# Editing a minibinder against a Vibrio NIPSNAP domain

A surface that mixes hydrophobic side chains, charged groups and exposed backbone poses a chemical problem: a binder must cover the greasy parts without burying polar atoms that lack partners. Here that surface belonged to a NIPSNAP domain-containing protein from Vibrio, and the binder had 74 residues.

Target: MEVIMLYRIDPEKDLMFAREFLDKPLGSPSPGLSRVLNRMRYDPTGHQLFILTKVPFKEFVLVEMPPEREKPLVYMEEFQFSSIEEAEVELFKMRWKALTGKDLEAQLSE

Starting binder: MKLDVKVNPATGRAEVLTSDGRYIQIIPAGEVDGKLKLQVLEVPLDPLAEPKVLDVEVFFDLNDDDNRVTIEID

Computed backbone of the complex, before any changes:
Amino acid sequence: MEVIMLYRIDPEKDLMFAREFLDKPLGSPSPGLSRVLNRMRYDPTGHQLFILTKVPFKEFVLVEMPPEREKPLVYMEEFQFSSIEEAEVELFKMRWKALTGKDLEAQLSE
Amino acid sequence: MKLDVKVNPATGRAEVLTSDGRYIQIIPAGEVDGKLKLQVLEVPLDPLAEPKVLDVEVFFDLNDDDNRVTIEID
Repeated sequence: MEVIMLYRIDPEKDLMFAREFLDKPLGSPSPGLSRVLNRMRYDPTGHQLFILTKVPFKEFVLVEMPPEREKPLVYMEEFQFSSIEEAEVELFKMRWKALTGKDLEAQLSE
Repeated sequence: MKLDVKVNPATGRAEVLTSDGRYIQIIPAGEVDGKLKLQVLEVPLDPLAEPKVLDVEVFFDLNDDDNRVTIEID
């Protein structure tokens, strides 16, 4: 059994890093954004949510990888994108909501 | 075959078309001891075929200045 110390994302203090990501999703992250991103990539259930490039430069889809090696990938067909930037932004917003309970778009509109 | 791949530090992703025509996608799959764990997929060019998760463990040091990993596939 592996014990991992998990960073707890603070939706108020870390909002500046969410802004950083949405402003430049493919850029070099600051240390603070890196910590947020690393937390978002960890799922203790072993399920991994990721973006699959189906057609280079044209089609990106959200996919879930189960922890069991023999189980098939689960395609989230309603989450398809025409650019990697759009896909990464939507994934970030989903993870923000899942981990903090806050709607990131609503927070940024205040 | 060994692949020298540049990983995007914000997304944890990389993609490479190998010299023998295979399309390889590298995706983030967690963190262990301060290093990003990566999964490696072979994505068939045939759109009807399913991606294959390769049995390769890859770790990426987020503190590495050049953001490169070496991946061995068959």

Each trial edited the parent, the best design so far, and only edits that improved on it were carried forward. All structures and outcomes were computed from models of the interface rather than measured.

## Trial 1: K6R, Y23E, V32I

The predicted effect of K6R, Y23E and V32I on binding was strongly unfavorable. Of the original residues, only Y23 had steady contacts, with target T53 and P56. Swapping its ring for a charge may have hurt, but no reliable complex emerged to check this.

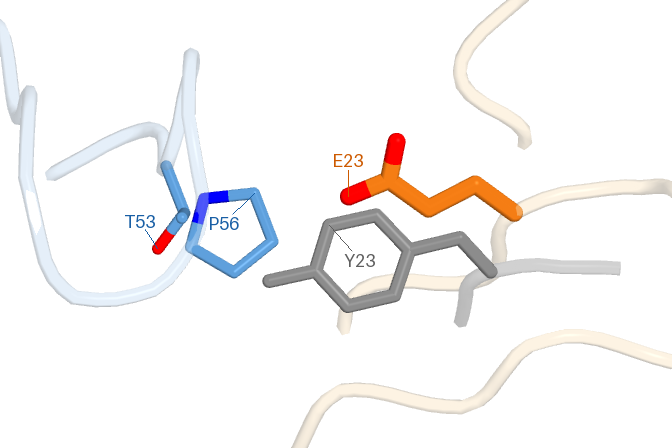
Y23E beside target T53 and P56, with the old side chain gray, the new one orange and target residues blue. Each close-up shows one of several predicted models, with close polar atoms joined by dashes; the text follows the consensus of the predictions, so the two can differ.

## Trial 2: L17I

Following L17I, the target was expected to be bound about as well as by the parent. Neither isomer made steady contact with it.

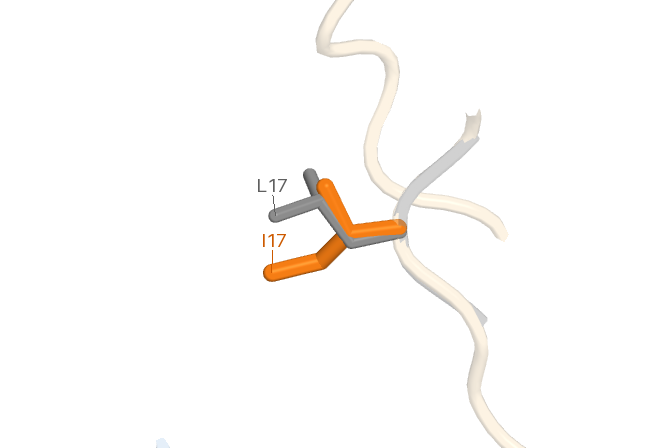
L17I, with no target residue near enough to draw.

## Trial 3: R13I, I27M, E31N

R13I, I27M and E31N were predicted to leave the binder far less able to bind. Its loop residue R13 had hydrogen-bonded to target T53 and the I51 backbone while resting against I51 and I84. An isoleucine side chain cannot make those bonds, a plausible cause, though the variant could not be placed confidently.

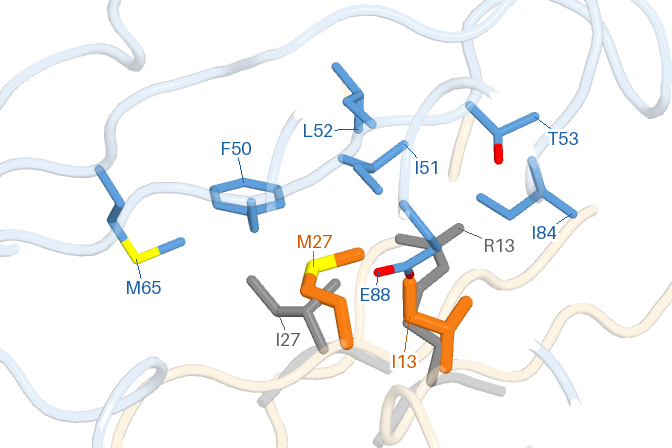
R13I and I27M near target F50, I51, T53 and I84.

## Trial 4: A29H, E31T, D55P

With A29H, E31T and D55P, modelled binding held steady. H29 still lay against target Q48, and T31 only grazed the surface. P55 gave up a salt bridge to target R69, suggesting that this pairing was dispensable or its loss offset.

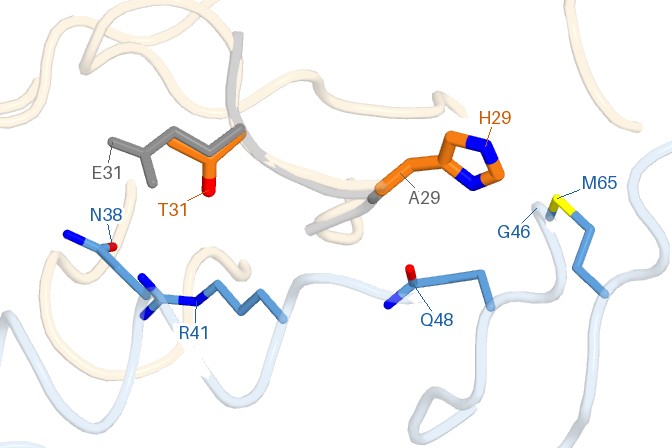
A29H and E31T near target N38, R41 and Q48.

## Trial 5: P9E, A10G

Set against the parent, the P9E and A10G variant was about equal in computed binding. In this binder loop, E9 added a hydrogen bond to target S28. G10 lost contact with target P29 but kept the bond to R41, which needed only the binder's backbone.

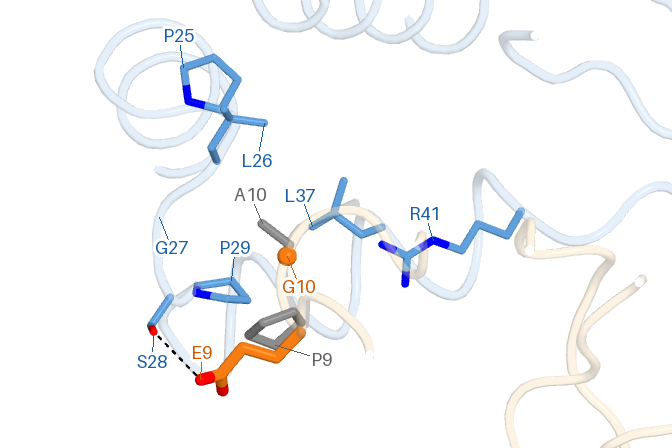
A10G and P9E near target S28, P29 and R41.

## Trial 6: R13V, Q25L, V43L

The prediction for R13V, Q25L and V43L was strongly unfavorable, with no dependable bound arrangement. Binder R13 and Q25 had both hydrogen-bonded to the target strand carrying I51 and T53. Hydrophobic replacements may have left its polar groups unsatisfied.

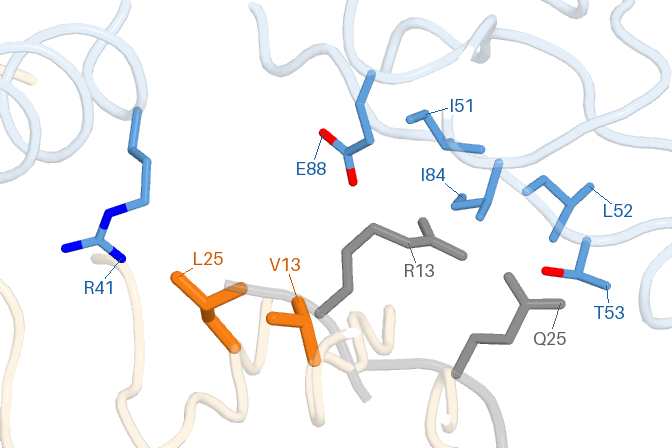
R13V and Q25L near target I51, L52 and T53.

## Trial 7: Y23F, L62P

After Y23F and L62P, the target was predicted to be held about as well as before. F23 preserved the contacts with target T53 and P56, so the tyrosine hydroxyl seemed unnecessary. Binder L62 had merely brushed target N38.

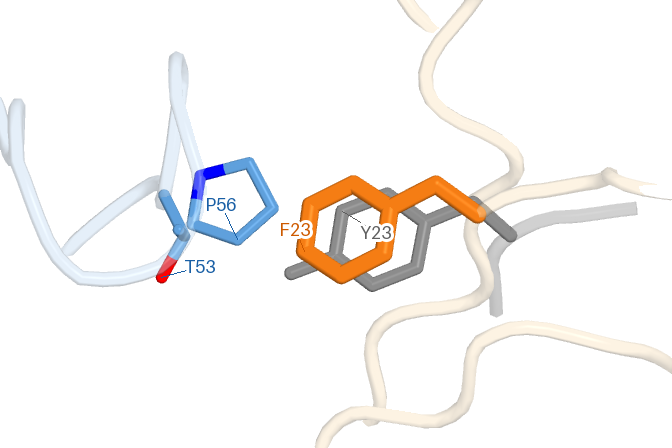
Y23F beside target T53 and P56.

## Trial 8: V58A

V58A was expected to leave the binder about as able to bind. This strand position had no steady target contact before or after trimming.

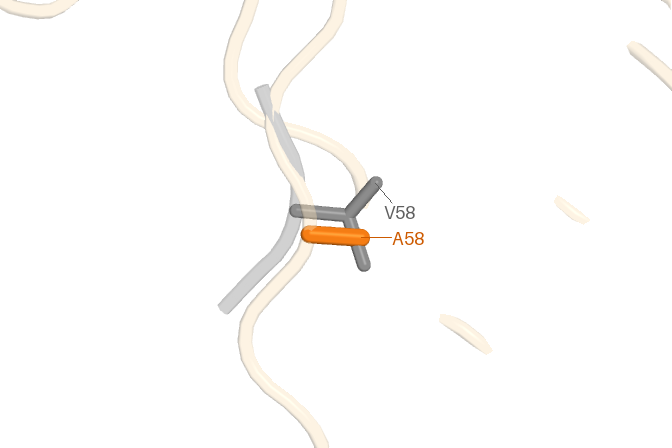
V58A, with no target residue within drawing range.

## Trial 9: L41D, D55H

With L41D and D55H, modelled binding deteriorated sharply, and the binder's placement became uncertain. Its L41 had rested on target F50, an aromatic surface poorly suited to a carboxylate. Since trial 4 had tolerated losing the D55 salt bridge, L41D was the likelier cause.

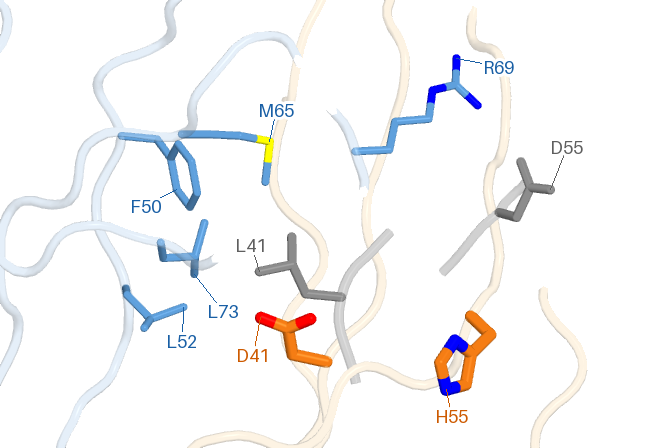
L41D and D55H near target F50, L52 and R69.

## Trial 10: E15R, E31K

Compared with the parent, the E15R and E31K variant was far inferior in predicted binding. Binder E15 had hydrogen-bonded to target T53, whereas E31 scarcely reached target N38. That pointed toward the charge reversal at 15, although no trustworthy complex was available to confirm it.

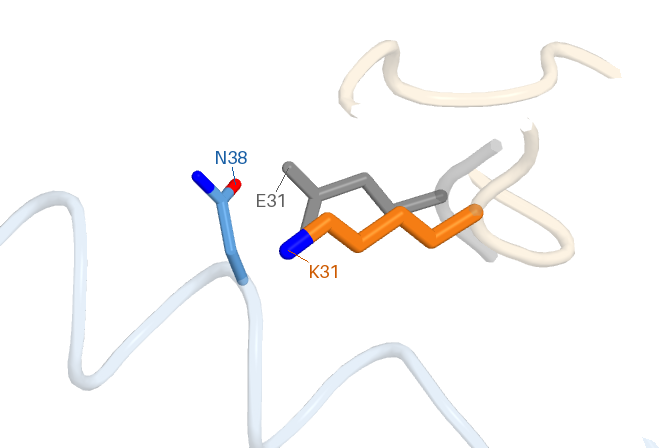
E31K near target N38, with the variant laid onto the parent's pose.

## Trial 11: A10G, Y23F, Q25L

The computed effect of A10G, Y23F and Q25L was favorable, and all three were carried forward. G10 kept its bond to target R41, and F23 stayed against target T53 and P56. L25 traded a hydrogen bond to the target's T53 backbone for hydrophobic contact with L52. That exchange may have helped, but no variant isolated it.

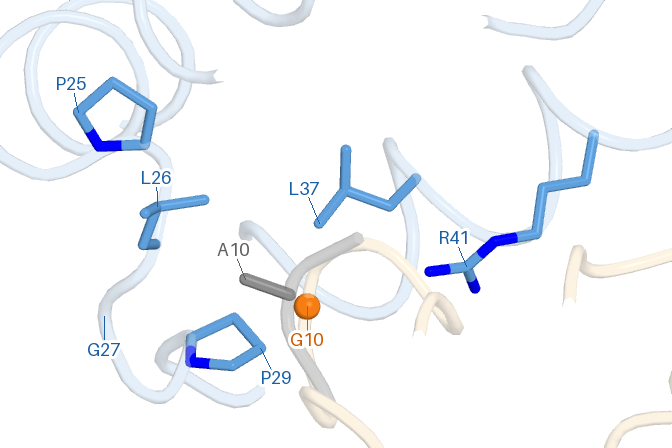
A10G near target G27, P29 and R41.

## Trial 12: V53I, L54W

Following V53I and L54W, the target was expected to be bound better, and both edits joined the parent. Binder I53 met target M65 as valine had, perhaps more snugly with its extra carbon. Neither residue at binder position 54 made steady target contact, so any contribution there went unexplained.

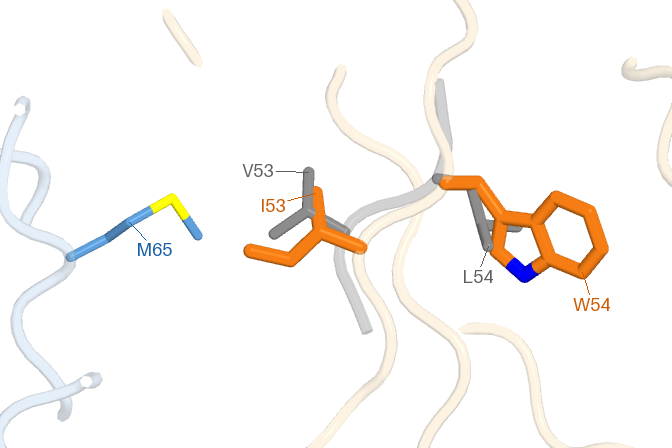
V53I and L54W with target M65.

## Trial 13: P9S, R13M, L25T

P9S, R13M and L25T were predicted to leave the binder much less able to bind, and gave no convincing complex. Binder P9 had touched target S28 and P29, and L25 had touched target L52. Methionine kept much of R13's length without its hydrogen-bond donors, again implicating arginine's polar tip.

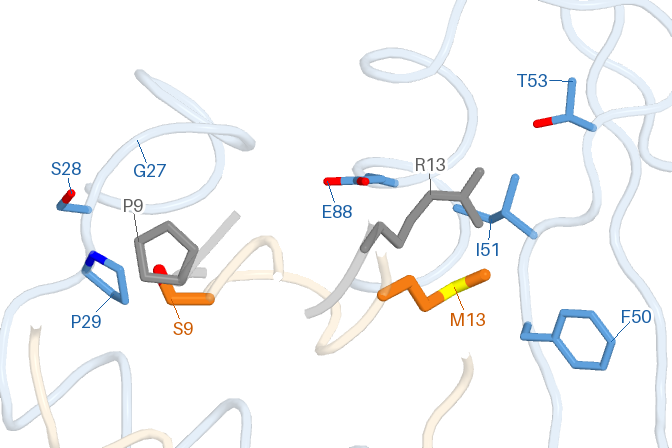
R13M and P9S near target S28, P29, I51 and T53.

## Trial 14: E50I

With E50I alone, computed binding fell steeply. This loop residue lost its hydrogen bond to target Y75 and lay against target E70 instead. Other contacts shifted too, with binder F23 leaving target P56 and binder Q39 leaving target M65. Despite some new contacts, the binder had apparently settled into a poorer fit.

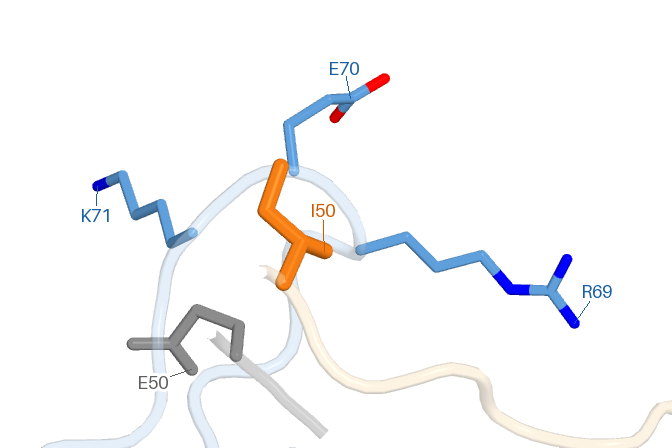
E50I near target R69, E70 and K71, with the old binder laid onto the new pose.

## Trial 15: L25N, L45K, F60Q

The L25N, L45K and F60Q variant was superior to the parent in predicted binding and replaced it. N25 kept contact with target L52 while restoring the hydrogen bond to the T53 backbone, plausibly combining the advantages of leucine and glutamine. Positions 45 and 60 had no steady target contacts. Elsewhere, binder V32 gained contact with target I4 and Y42, while binder N8 let go of target L26.

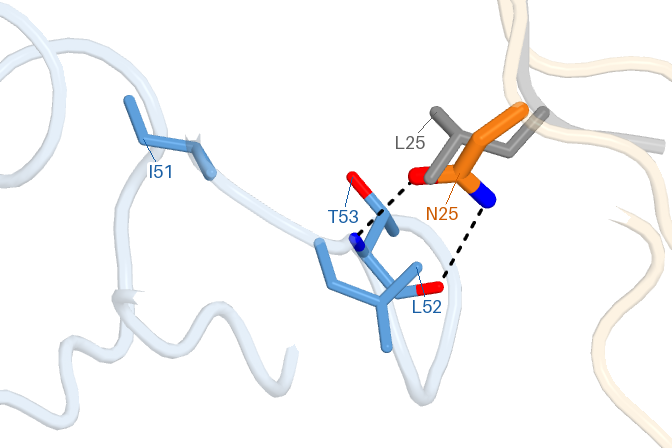
L25N beside target I51, L52 and T53.

## Trial 16: E15F, F23W, P51S

The modelled effect of E15F, F23W and P51S was unfavorable. F15 lost the hydrogen bond to target T53, W23 shifted onto target K54, V55 and P56, and S51 stayed against target L73. Binder G10 also lost its bond to target R41. The added aromatic bulk apparently did not repay these losses.

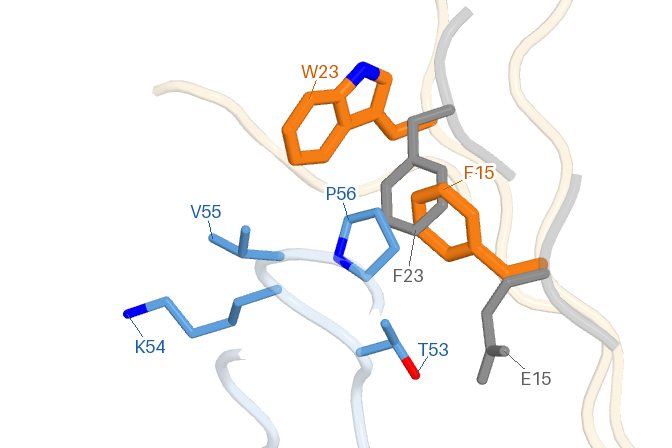
F23W and E15F beside target T53, K54, V55 and P56.

## Trial 17: L17I

After L17I was repeated on this newer parent, the target was expected to be bound about equally well. The position still had no steady contact with it.

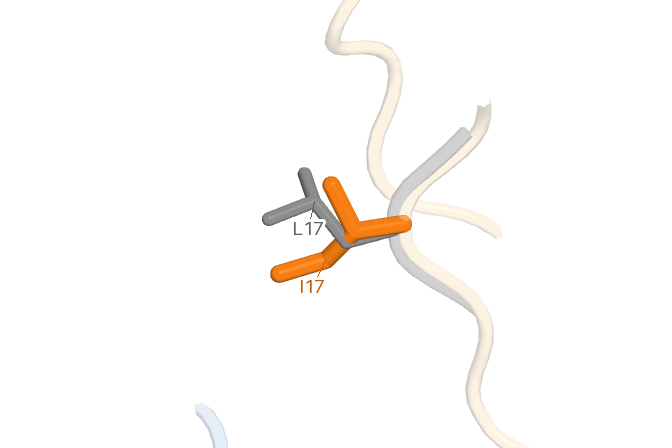
L17I, with no target residue close enough to show.

## Trial 18: N25Q

N25Q was predicted to leave the binder less able to bind. Glutamine kept the bond to the target's T53 backbone but lost contact with L52, and binder V32 parted from target I4 and Y42. This single edit suggested that the shorter amide seated the binder better.

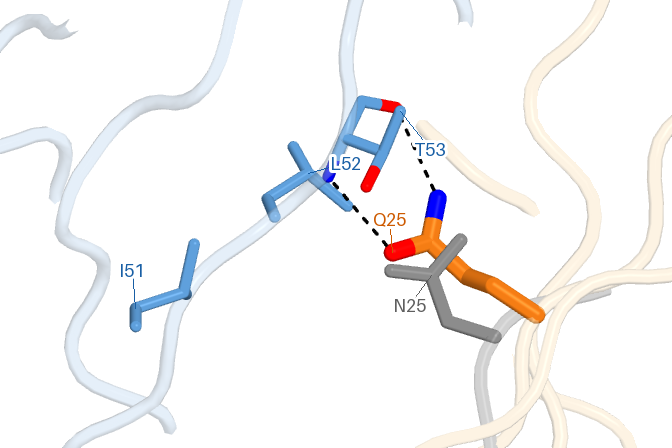
N25Q beside target I51, L52 and T53.

## Trial 19: Q39L

With Q39L, computed binding improved, and the edit was kept. This strand position had touched target M65, and leucine reached F50 as well. A hydrocarbon probably suited these two nonpolar side chains better than an amide did.

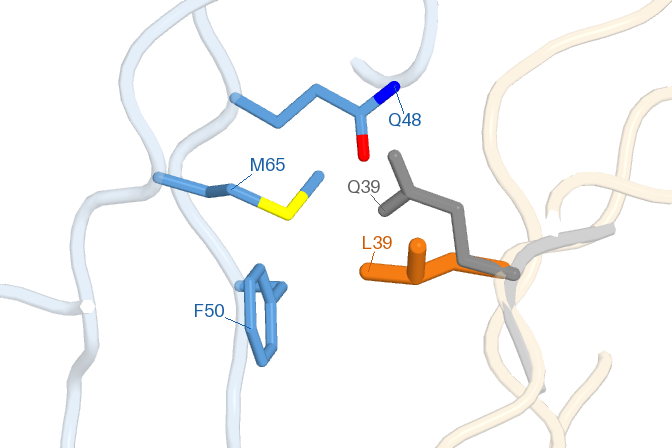
Q39L near target Q48, F50 and M65.

## The final design

The best design carried A10G, Y23F, Q25N, Q39L, L45K, V53I, L54W and F60Q. Its predicted binding was far better than that of the starting binder, and its interface was modelled with confidence.

Final binder: MKLDVKVNPGTGRAEVLTSDGRFINIIPAGEVDGKLKLLVLEVPKDPLAEPKIWDVEVFQDLNDDDNRVTIEID

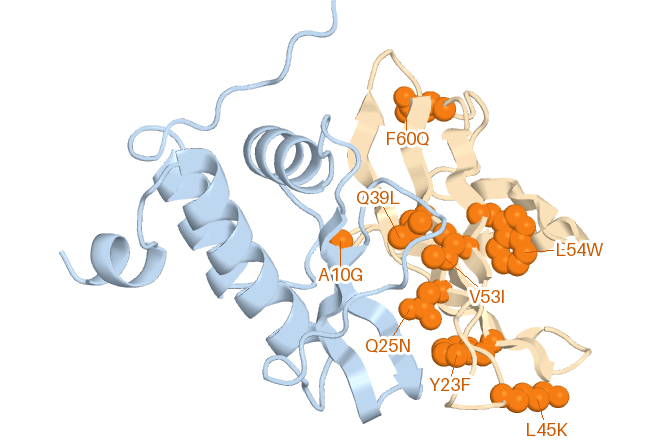
The final complex, with the target pale blue, the binder pale orange and side chains that differ from the start as orange spheres.

## What this target wants from a binder

Along the target's I51 to T53 strand, the predictions favored hydrogen-bonding partners: arginine at binder position 13, glutamate at 15 and asparagine at 25, with phenylalanine at 23 covering target T53 and P56. Over target F50, L52, M65 and L73, they favored hydrophobic side chains, supplied by binder I27, L39, L41, P51 and I53.

Single edits argued against lengthening binder N25 to glutamine or replacing E50 with isoleucine, although E50 ended up against target P72 without its earlier hydrogen bond. Less certainly, because the edits came in groups, the predictions disfavored hydrophobic replacements for binder R13, arginine or phenylalanine at 15, and acidic side chains at 23 or 41.